# Substitutions in a minibinder against a HypC-family chaperone

The target, a HypC/HybG/HupF family hydrogenase formation chaperone from the TACK group: MCLGVPARVLRVKEDLAVVDYGGGVIKEVDASIVPDIKPGDYVIVHAGIIIAKIDEEEAMEMIKALRELRALLDRL

The starting design, an 87-residue minibinder: SEEIVERILRLFRKLLYLQLRTIFRELAGGDPDEEEEIERITERKTDVIVEEMREEFYAILRELEGEEAKRAIRRLVLYFLRQMDLL

Here is the predicted structure of the unmutated complex.
Amino acid sequence: MCLGVPARVLRVKEDLAVVDYGGGVIKEVDASIVPDIKPGDYVIVHAGIIIAKIDEEEAMEMIKALRELRALLDRL
Amino acid sequence: SEEIVERILRLFRKLLYLQLRTIFRELAGGDPDEEEEIERITERKTDVIVEEMREEFYAILRELEGEEAKRAIRRLVLYFLRQMDLL
């Protein structure tokens, strides 16, 4: 596996980061693997671990696709 | 309906492509010289996964109809989202 949830980094302290998944869902995740995580960065989180940085445009595309999938599920 | 399944597959393709490309970029250390190879590998792996997903959705459409098919499609979408850690 290597897929995860897009989120925005709010704060970083040592090996941990506080991220916002959107809609007020804020969690602390492991930031020890990807170097140079900073507040404002967009990331992908898998199993409570940041596994990659992504740019804002890519993050928004992922979020939009997820919203569209969820809307389709509501119609099923 | 084949129309709904194809729409679902296009959305999953977009999610897979973007996430796989990002992961491959991280593995390459952000090296811009690797970008063409990353794009090629990402596209190839995305295609394989999406085709496997397509086969599973279309198996539902061959076996089930109406509300039963809708429920099965819904369950399969949720299954894939969980495998992608998106739920």
């Amino acid at each position: 596996m290597c897929l995860g949830v897009p989120a925005r980094v709010l704060r970083v302290k040592e090996d941990l980061a506080v991220v916002d998944y959107g809609g007020g869902v804020i969690k602390e995740v492991d930031a020890s693997i990807v170097p140079d995580i900073k507040p404002g960065d967009y990331v992908i989180v898998h199993a409570g671990i940041i596994i990659a940085k992504i740019d804002e445009e890519e993050a928004m595309e992922m979020i939009k696709a997820l919203r569209e999938l969820r809307a389709l599920l509501d119609r099923l | 309906s084949e129309e709904i399944v194809e729409r679902i597959l296009r959305l999953f393709r977009k999610l897979l492509y973007l996430q796989l490309r990002t992961i491959f970029r991280e593995l390459a250390g952000g090296d811009p010289d690797e970008e063409e190879e990353i794009e090629r590998i990402t596209e190839r792996k995305t295609d394989v996964i999406v085709e496997e997903m397509r086969e599973e959705f279309y198996a539902i459409l061959r076996e089930l109809e109406g509300e039963e098919a809708k429920r099965a499609i819904r369950r399969l979408v949720l299954y894939f989202l969980r495998q992608m850690d998106l739920l």

The site combined a helical stretch of the target, from E58 to about L76, with its N-terminus and strand residues such as I44, H46 and I54. The binder met it with helix 1, helix 3 and its C-terminal loop. All structures and changes in binding were computed, and none was measured.

Each candidate carried several binder substitutions and was compared with the working design, the best found up to then.

## F12->K, Q19->S, R21->T, L81->T

Binder F12 lay against target L69, and Q19 against target L3, I44 and M62, with a hydrogen bond to the G4 backbone. R21 formed a salt bridge with target E58, while L81 only grazed the target helix.

With these substitutions, the binder was predicted to hold the target less firmly. K12 still reached target L69, but S19 kept only L3, and both threonines lost contact. Smaller, more polar side chains probably covered the hydrophobic surface less well.

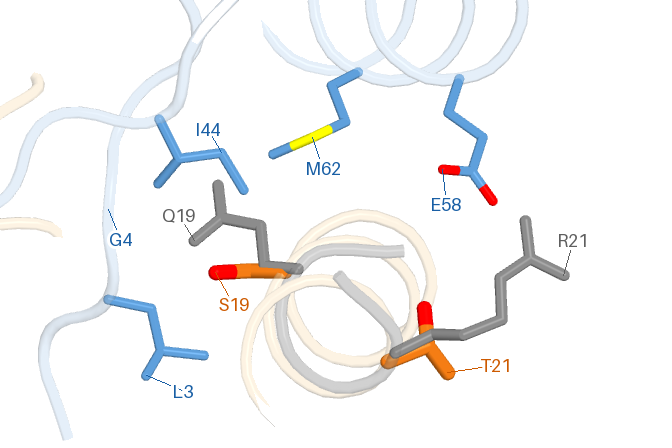
Q19->S and R21->T near target L3, G4, I44, E58 and M62, with old side chains gray, new ones orange and target residues blue. Each close-up shows one of several predicted models, with close polar atoms joined by dashes; the text counts only contacts that most of the models share.

## L15->F, E26->R, I73->L, L81->M

Binder L15 nestled among target M62, A65 and L66. E26 touched target A52, I73 touched target L76, and L81 was marginal.

In the working design, this set appeared unfavorable to predicted binding. R26 gained a hydrogen bond to the target's I51 backbone and M81 reached target L69, but F15 kept only M62. The rigid ring may have fitted poorly where leucine had sat.

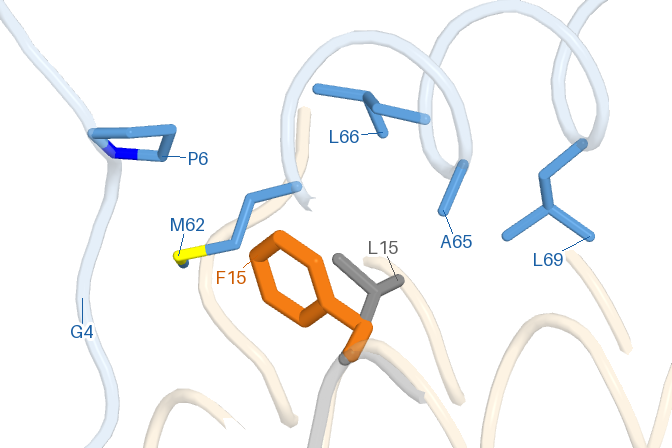
L15->F beside target M62, A65, L66 and L69.

## L15->A, Q19->L, E26->D, R74->W

Binder L15 and Q19 both touched target M62, E26 met target A52, and R74 lay along target L73 and L76.

The variant's modelled grip loosened. A15 retained only target L66, and W74 only L73, while L19 kept the packing without the hydrogen bond. Alanine was plausibly too small to fill leucine's place.

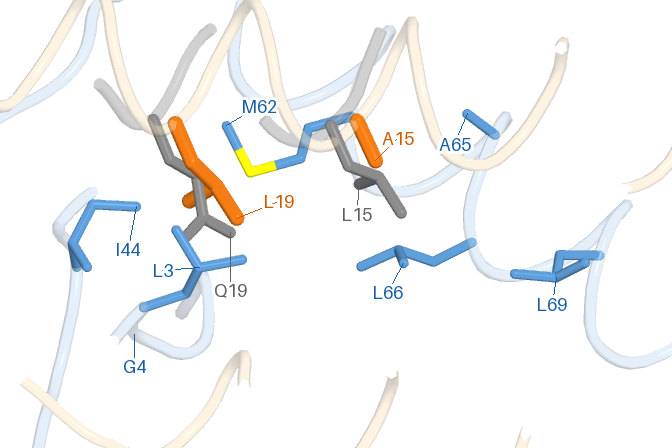
Q19->L and L15->A with target L3, G4, I44, M62, A65 and L66.

## L11->A, L15->V, Q19->L, T22->N

Binder L11 spanned target A65, E68 and L69. L15 and Q19 flanked target M62, and T22 rested on target I44 and I54.

Here, predicted binding got worse. A11 kept only target L69 and V15 lost M62, although N22 added a hydrogen bond to target E58. Shortening both leucines probably cost hydrophobic burial.

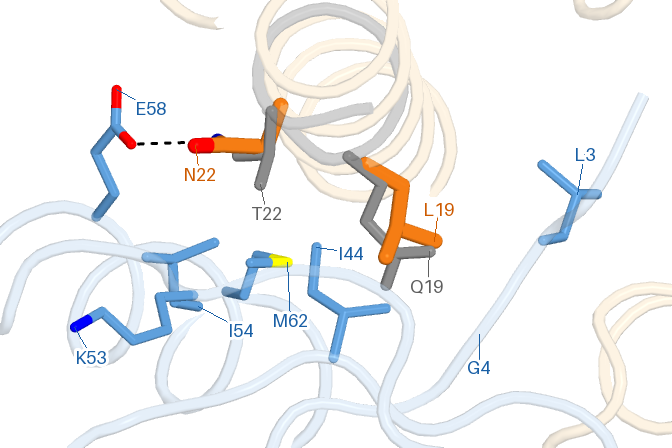
Q19->L and T22->N near target L3, G4, I44, I54, E58 and M62.

## I4->Y, R7->L, L78->F, L87->F

Binder R7 touched target L72, and L78 touched target L73. I4 and L87 only brushed target L76 and R70, respectively.

Relative to the working design, the candidate was a poorer predicted binder. Yet Y4 reached target L72 and L76 and hydrogen-bonded to the L72 backbone, while L7 and F78 kept their partners. The contacts did not explain the decline.

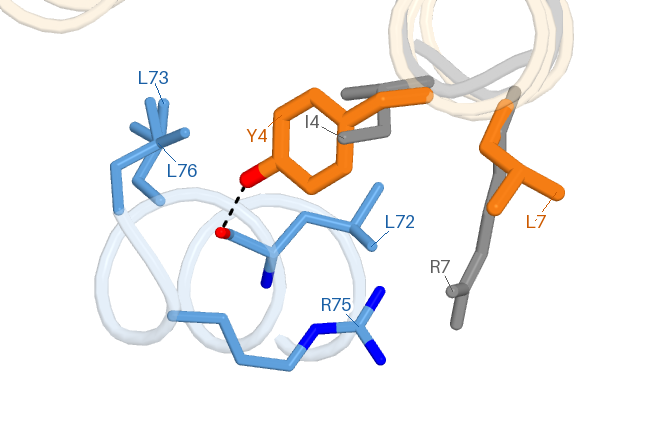
I4->Y and R7->L beside target L72, L73, R75 and L76.

## L18->K, Q83->R

Binder L18 rested on target E61 and M62, and Q83 skimmed target M1.

With this pair, the binder was expected to hold the target less firmly. K18 kept both partners and added a salt bridge to target E61, while R83 remained marginal. Exposed salt bridges compete with water, so this one may not have repaid the loss of leucine's hydrophobic cover.

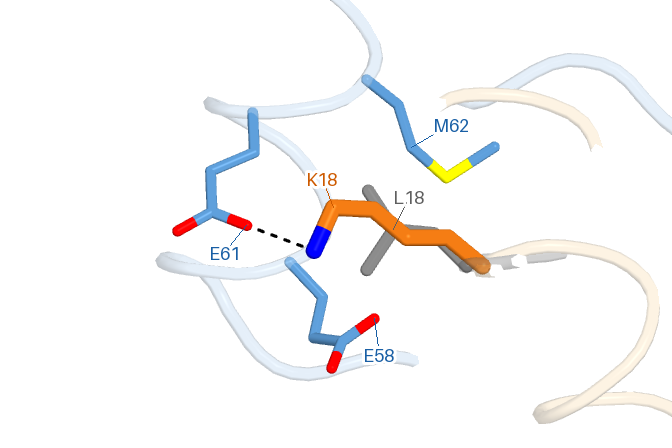
L18->K with target E58, E61 and M62.

## L11->Y, L18->A, I23->M, R25->K

Binder L11 and L18 lay along the target helix, I23 grazed the target's N-terminus, and R25 paired with target E58.

These substitutions seemed unfavorable to computed binding. Y11 preserved leucine's contacts, but A18 lost target E61, and neither M23 nor K25 held a steady contact. Thinner coverage around target E58 and E61 was one possible cause.

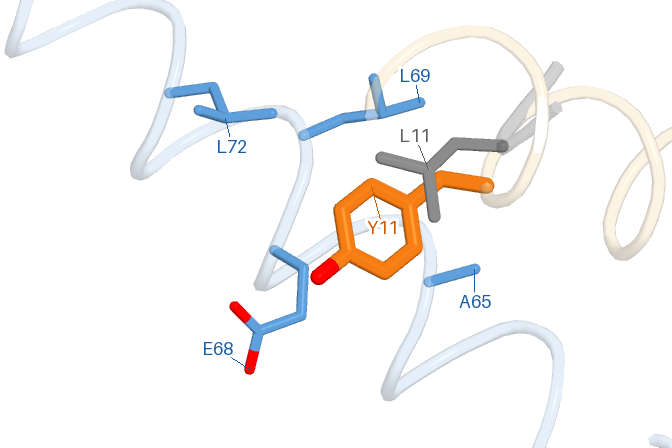
L11->Y against target A65, E68, L69 and L72.

## Q19->I, R25->N, E26->V, L87->N

Binder Q19 hydrogen-bonded to target G4, R25 paired with target E58, E26 touched target A52, and L87 brushed target R70.

The predicted grip neither tightened nor loosened appreciably, and the working design stayed. I19 touched target L3 and M62 without the hydrogen bond, and N25 lost the salt bridge. Neither polar interaction appeared essential, although new packing by binder V77 and L81 on target L69 may have compensated.

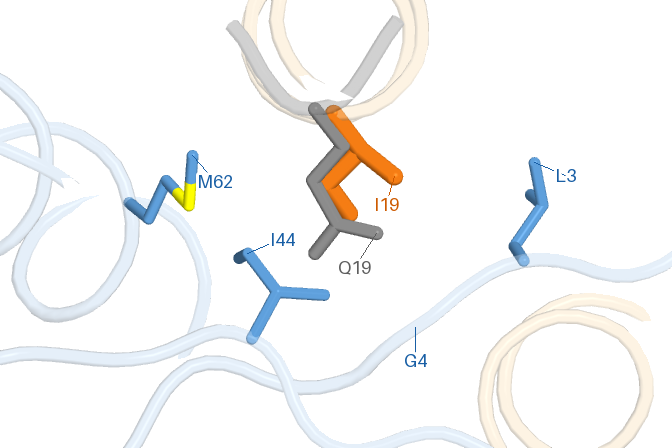
Q19->I among target L3, G4, I44 and M62.

## L11->P, Q19->L, E26->Q, D85->G

Binder L11, Q19 and E26 had their starting contacts, centered on target L69, L3 and A52, respectively. D85 hydrogen-bonded to target H46 and the A47 backbone.

Computed binding stayed about where it was, and nothing was carried forward. P11 and L19 retained the packing, while G85 gave up the hydrogen bonds. Proline usually strains a helix, but its nonpolar ring apparently still covered this patch in the model.

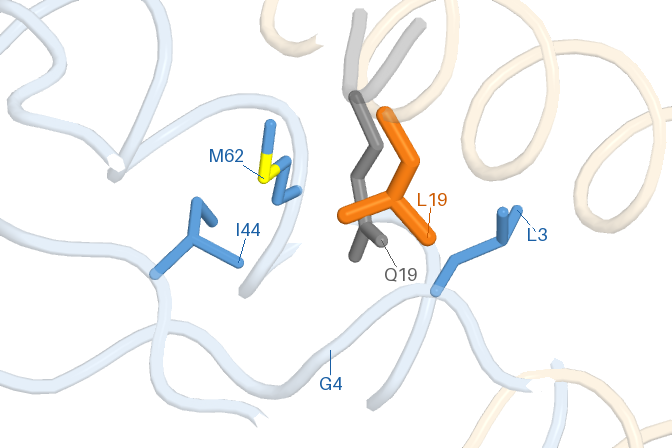
Q19->L near target L3, G4, I44 and M62.

## R7->A, R21->L, E63->N, K70->R

Binder R7 touched target L72, and R21 paired with target E58. K70 skimmed target L76, and E63 had no steady contact.

The candidate was a roughly equivalent predicted binder and did not replace the working design. A7 and L21 only grazed their former partners, suggesting that both arginines were dispensable here.

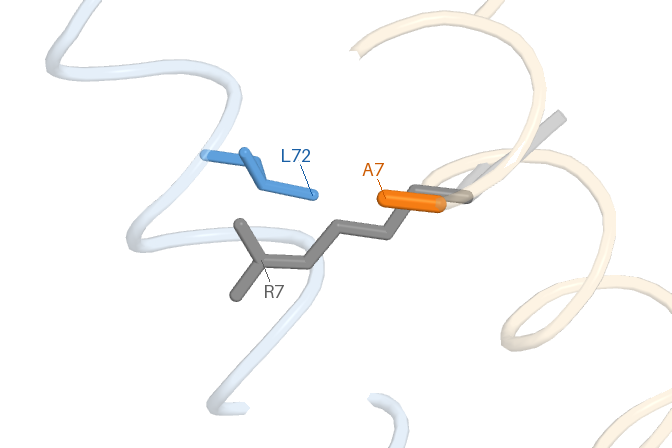
R7->A beside target L72.

## I4->A, R74->M, D85->M, L86->Y

Binder I4 was marginal, R74 lay on target L73 and L76, D85 engaged target H46 and A47, and L86 touched target V5 and L66.

With these changes, the modelled binder held the target less firmly. M74 kept its partners, but M85 shifted to target V5 and Y86 to target A47. Because glycine had been tolerated at 85, ill-fitting bulk in the loop seemed a likelier cause than the lost hydrogen bonds alone.

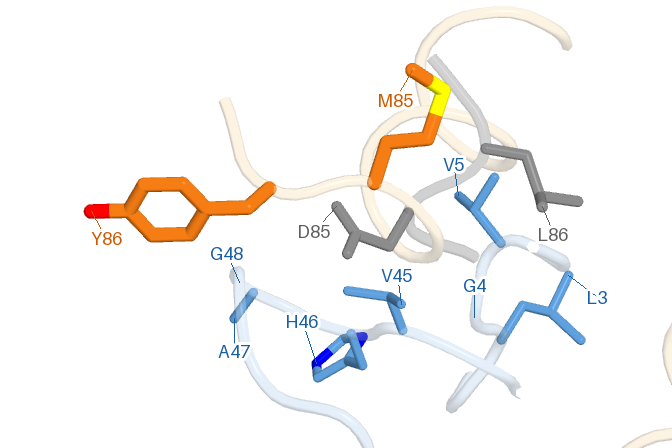
D85->M and L86->Y near target V5, H46 and A47.

## E26->Q, I41->L

Binder E26 touched target A52, while I41, in helix 2, had no steady target contact.

This pair appeared favorable to predicted binding, and the candidate became the working design. Q26 kept target A52 and hydrogen-bonded to the I51 backbone, something a neutral amide can do as either donor or acceptor. However, Q26 had earlier appeared in a neutral candidate, and R26 had bonded to the same backbone in a poorer one, so L41 may also have contributed.

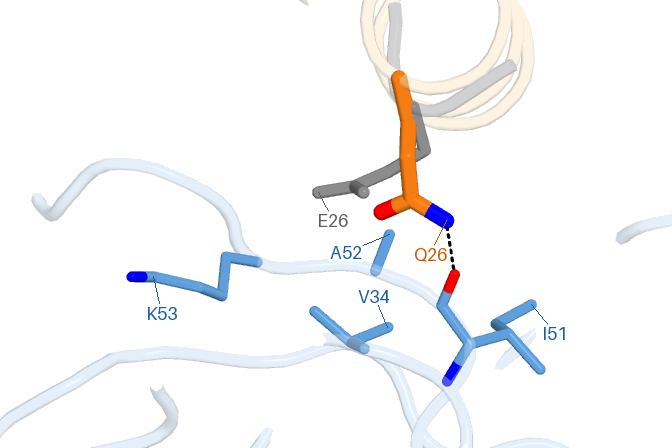
E26->Q with target V34, I51, A52 and K53.

## K70->R, I73->Y

In the new working design, binder K70 lay on target L76, which I73 only brushed.

The expected grip loosened. Y73 now touched target L76 and R70 of the binder drew back from it, while binder I49 lost target M1. This exchange offered no clear explanation.

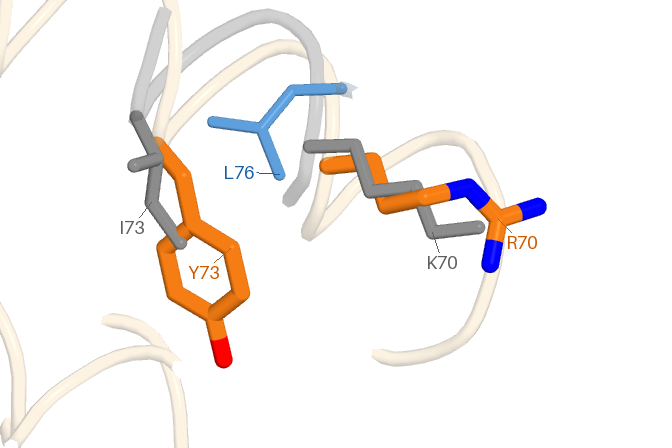
I73->Y and K70->R beside target L76.

## L11->E, L81->K

Binder L11 covered target A65, E68 and L69, and L81 sat loosely near target L66, L69 and L73.

Predicted binding got much worse. E11 came close to the like-charged target E68, K81 lay against target L73, and binder F12 lost target L69. Charge repulsion and the cost of stripping water from charged groups on a leucine-rich face were both plausible causes.

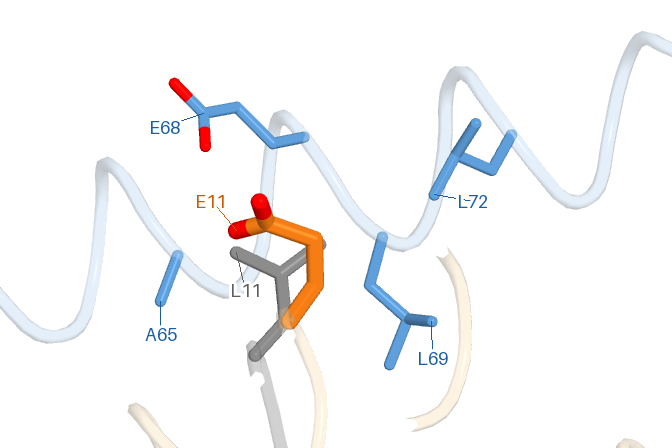
L11->E near target A65, E68, L69 and L72.

## L18->Y, R21->L, L81->M, Q83->E

Binder L18 touched target E61 and M62, and R21 paired with target E58. L81 and Q83 made only glancing contacts.

The candidate was a better predicted binder and became the working design. Y18 extended across target E58, E61 and M62, and M81 reached target L69, while L21 and E83 were marginal. Broader packing probably outweighed the lost salt bridge. Tyrosine's broad ring and polar tip could suit this partly acidic patch, although its effect was not isolated.

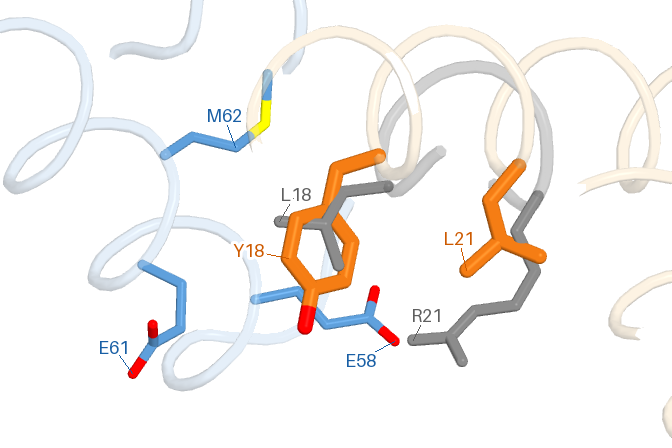
L18->Y and R21->L with target E58, E61 and M62.

## R74->K, M81->R

Binder R74 lay along target L73 and L76, and M81 rested on target L69.

With this pair, the binder was computed to hold the target less firmly. K74 lost target L73, and R81 left target L69. As with lysine earlier, a charge at 81 probably suited the target's leucines poorly.

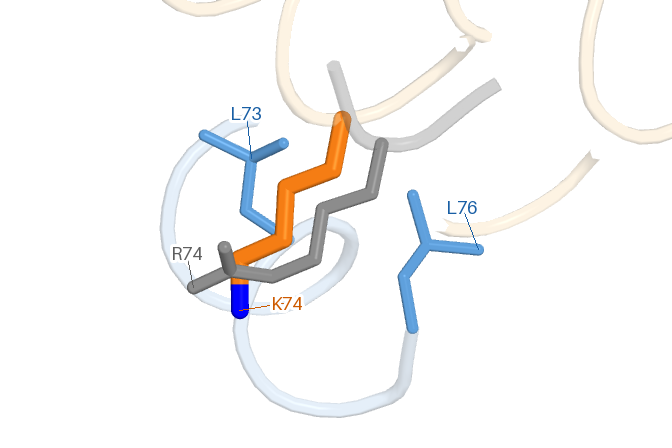
R74->K beside target L73 and L76.

## E2->R, F12->L, K14->I, I23->A

Binder F12 touched target L69, I23 touched target M1, and E2 had no steady contact. K14 lay on target E61 and A65, forming a salt bridge with E61.

The set appeared favorable to predicted binding and was carried into the working design. L12, I14 and A23 kept the packing, without the salt bridge, and binder F24 and V77 gained target M1 and L69, respectively. Compact nonpolar side chains may have let the surfaces settle together more closely.

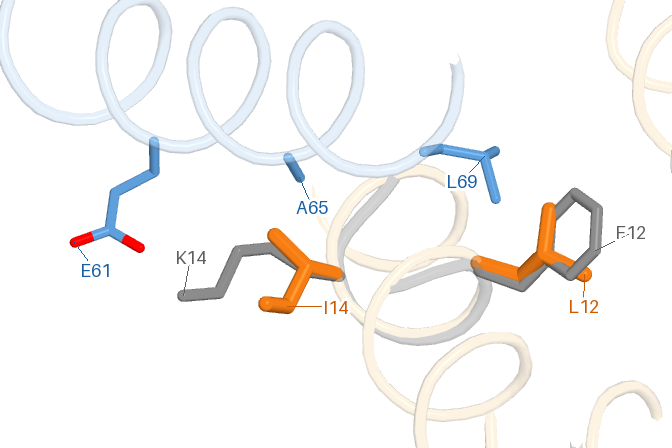
K14->I and F12->L against target E61, A65 and L69.

## Y18->A, R25->K, L78->W, D85->L

Binder Y18 covered target E58, E61 and M62, and R25 paired with target E58. L78 grazed target L73, and D85 hydrogen-bonded to target H46.

The modelled grip loosened sharply. A18 kept only target M62, K25 lost the salt bridge, L85 lost the hydrogen bond, and W78 remained marginal. Uncovering the acidic patch likely mattered, since A18 and K25 had also appeared together in an earlier poorer candidate.

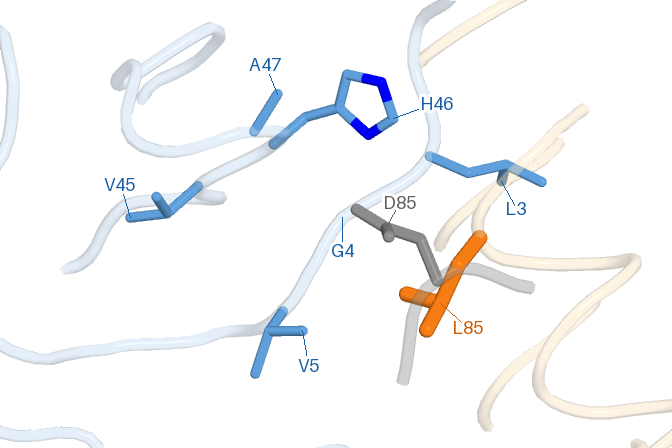
D85->L near target L3, G4, V5, H46 and A47.

## R7->F, L11->K, Q19->V, V77->W

Binder R7 now paired with target E68 and touched L72, while L11 covered target A65, E68 and L69. Q19 engaged target L3 and G4, and V77 touched target L69 and L73.

Predicted binding got much worse. F7 and V19 lost their polar interactions, K11 formed a salt bridge with target E68, and W77 spread across the target's leucines as binder M81 lost L69. Since both charges at 11 accompanied large declines, burying a charge there was a likely problem, perhaps compounded by crowding from tryptophan.

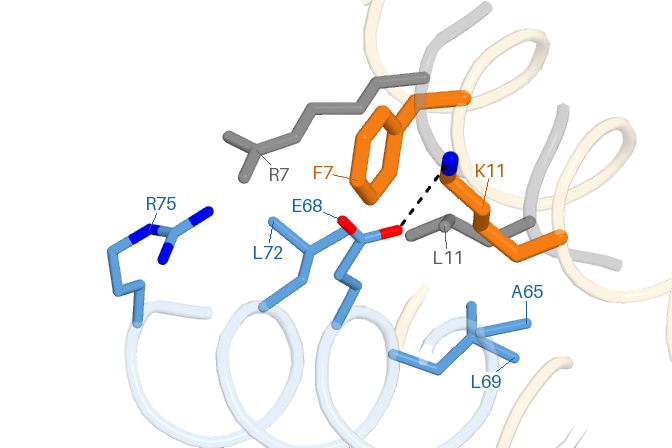
L11->K and R7->F with target A65, E68, L69, L72 and R75.

## The final design

The best design carried E2->R, F12->L, K14->I, L18->Y, R21->L, I23->A, E26->Q, I41->L, L81->M and Q83->E. It was predicted to bind far better than the start, with a confidently modelled interface.

Its sequence: SREIVERILRLLRILLYYQLLTAFRQLAGGDPDEEEEIERLTERKTDVIVEEMREEFYAILRELEGEEAKRAIRRLVLYFMREMDLL

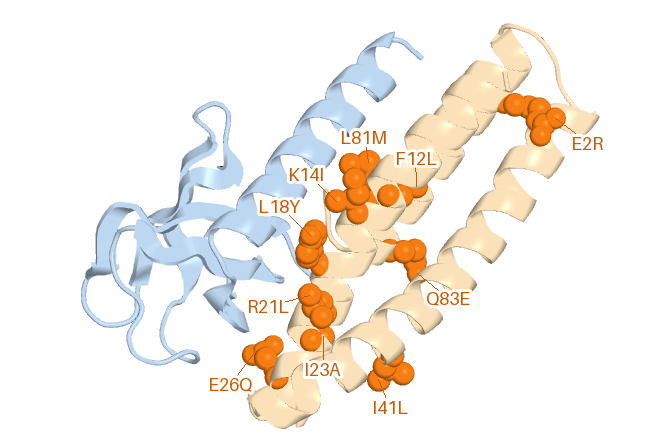
The final complex, with the target pale blue, the binder pale orange and side chains differing from the start shown as orange spheres.

## What the target wanted

The predictions favored a hydrophobic face against the target helix: binder L11, L12, I14 and L15 around target A65, L66 and L69, with V77 and M81 on target L69 and L73. Every candidate that replaced binder L15 or R74, the latter beside target L73 and L76, fared worse. Binder position 18 favored a large, uncharged side chain across target E58, E61 and M62.

Polar contacts completed the modelled interface, with binder Q19 and Q26 bonding to the target backbone at G4 and I51, R25 to target E58, and D85 to target H46. Each position tolerated some replacement, so these contacts appeared more negotiable than the hydrophobic core.

The predictions argued against charges at binder positions 11 and 81, alanine at 15 or 18, and bulky nonpolar residues at 85. Because substitutions always came in groups, these preferences remained inferences, but they generally favored well-fitted nonpolar packing over an added salt bridge.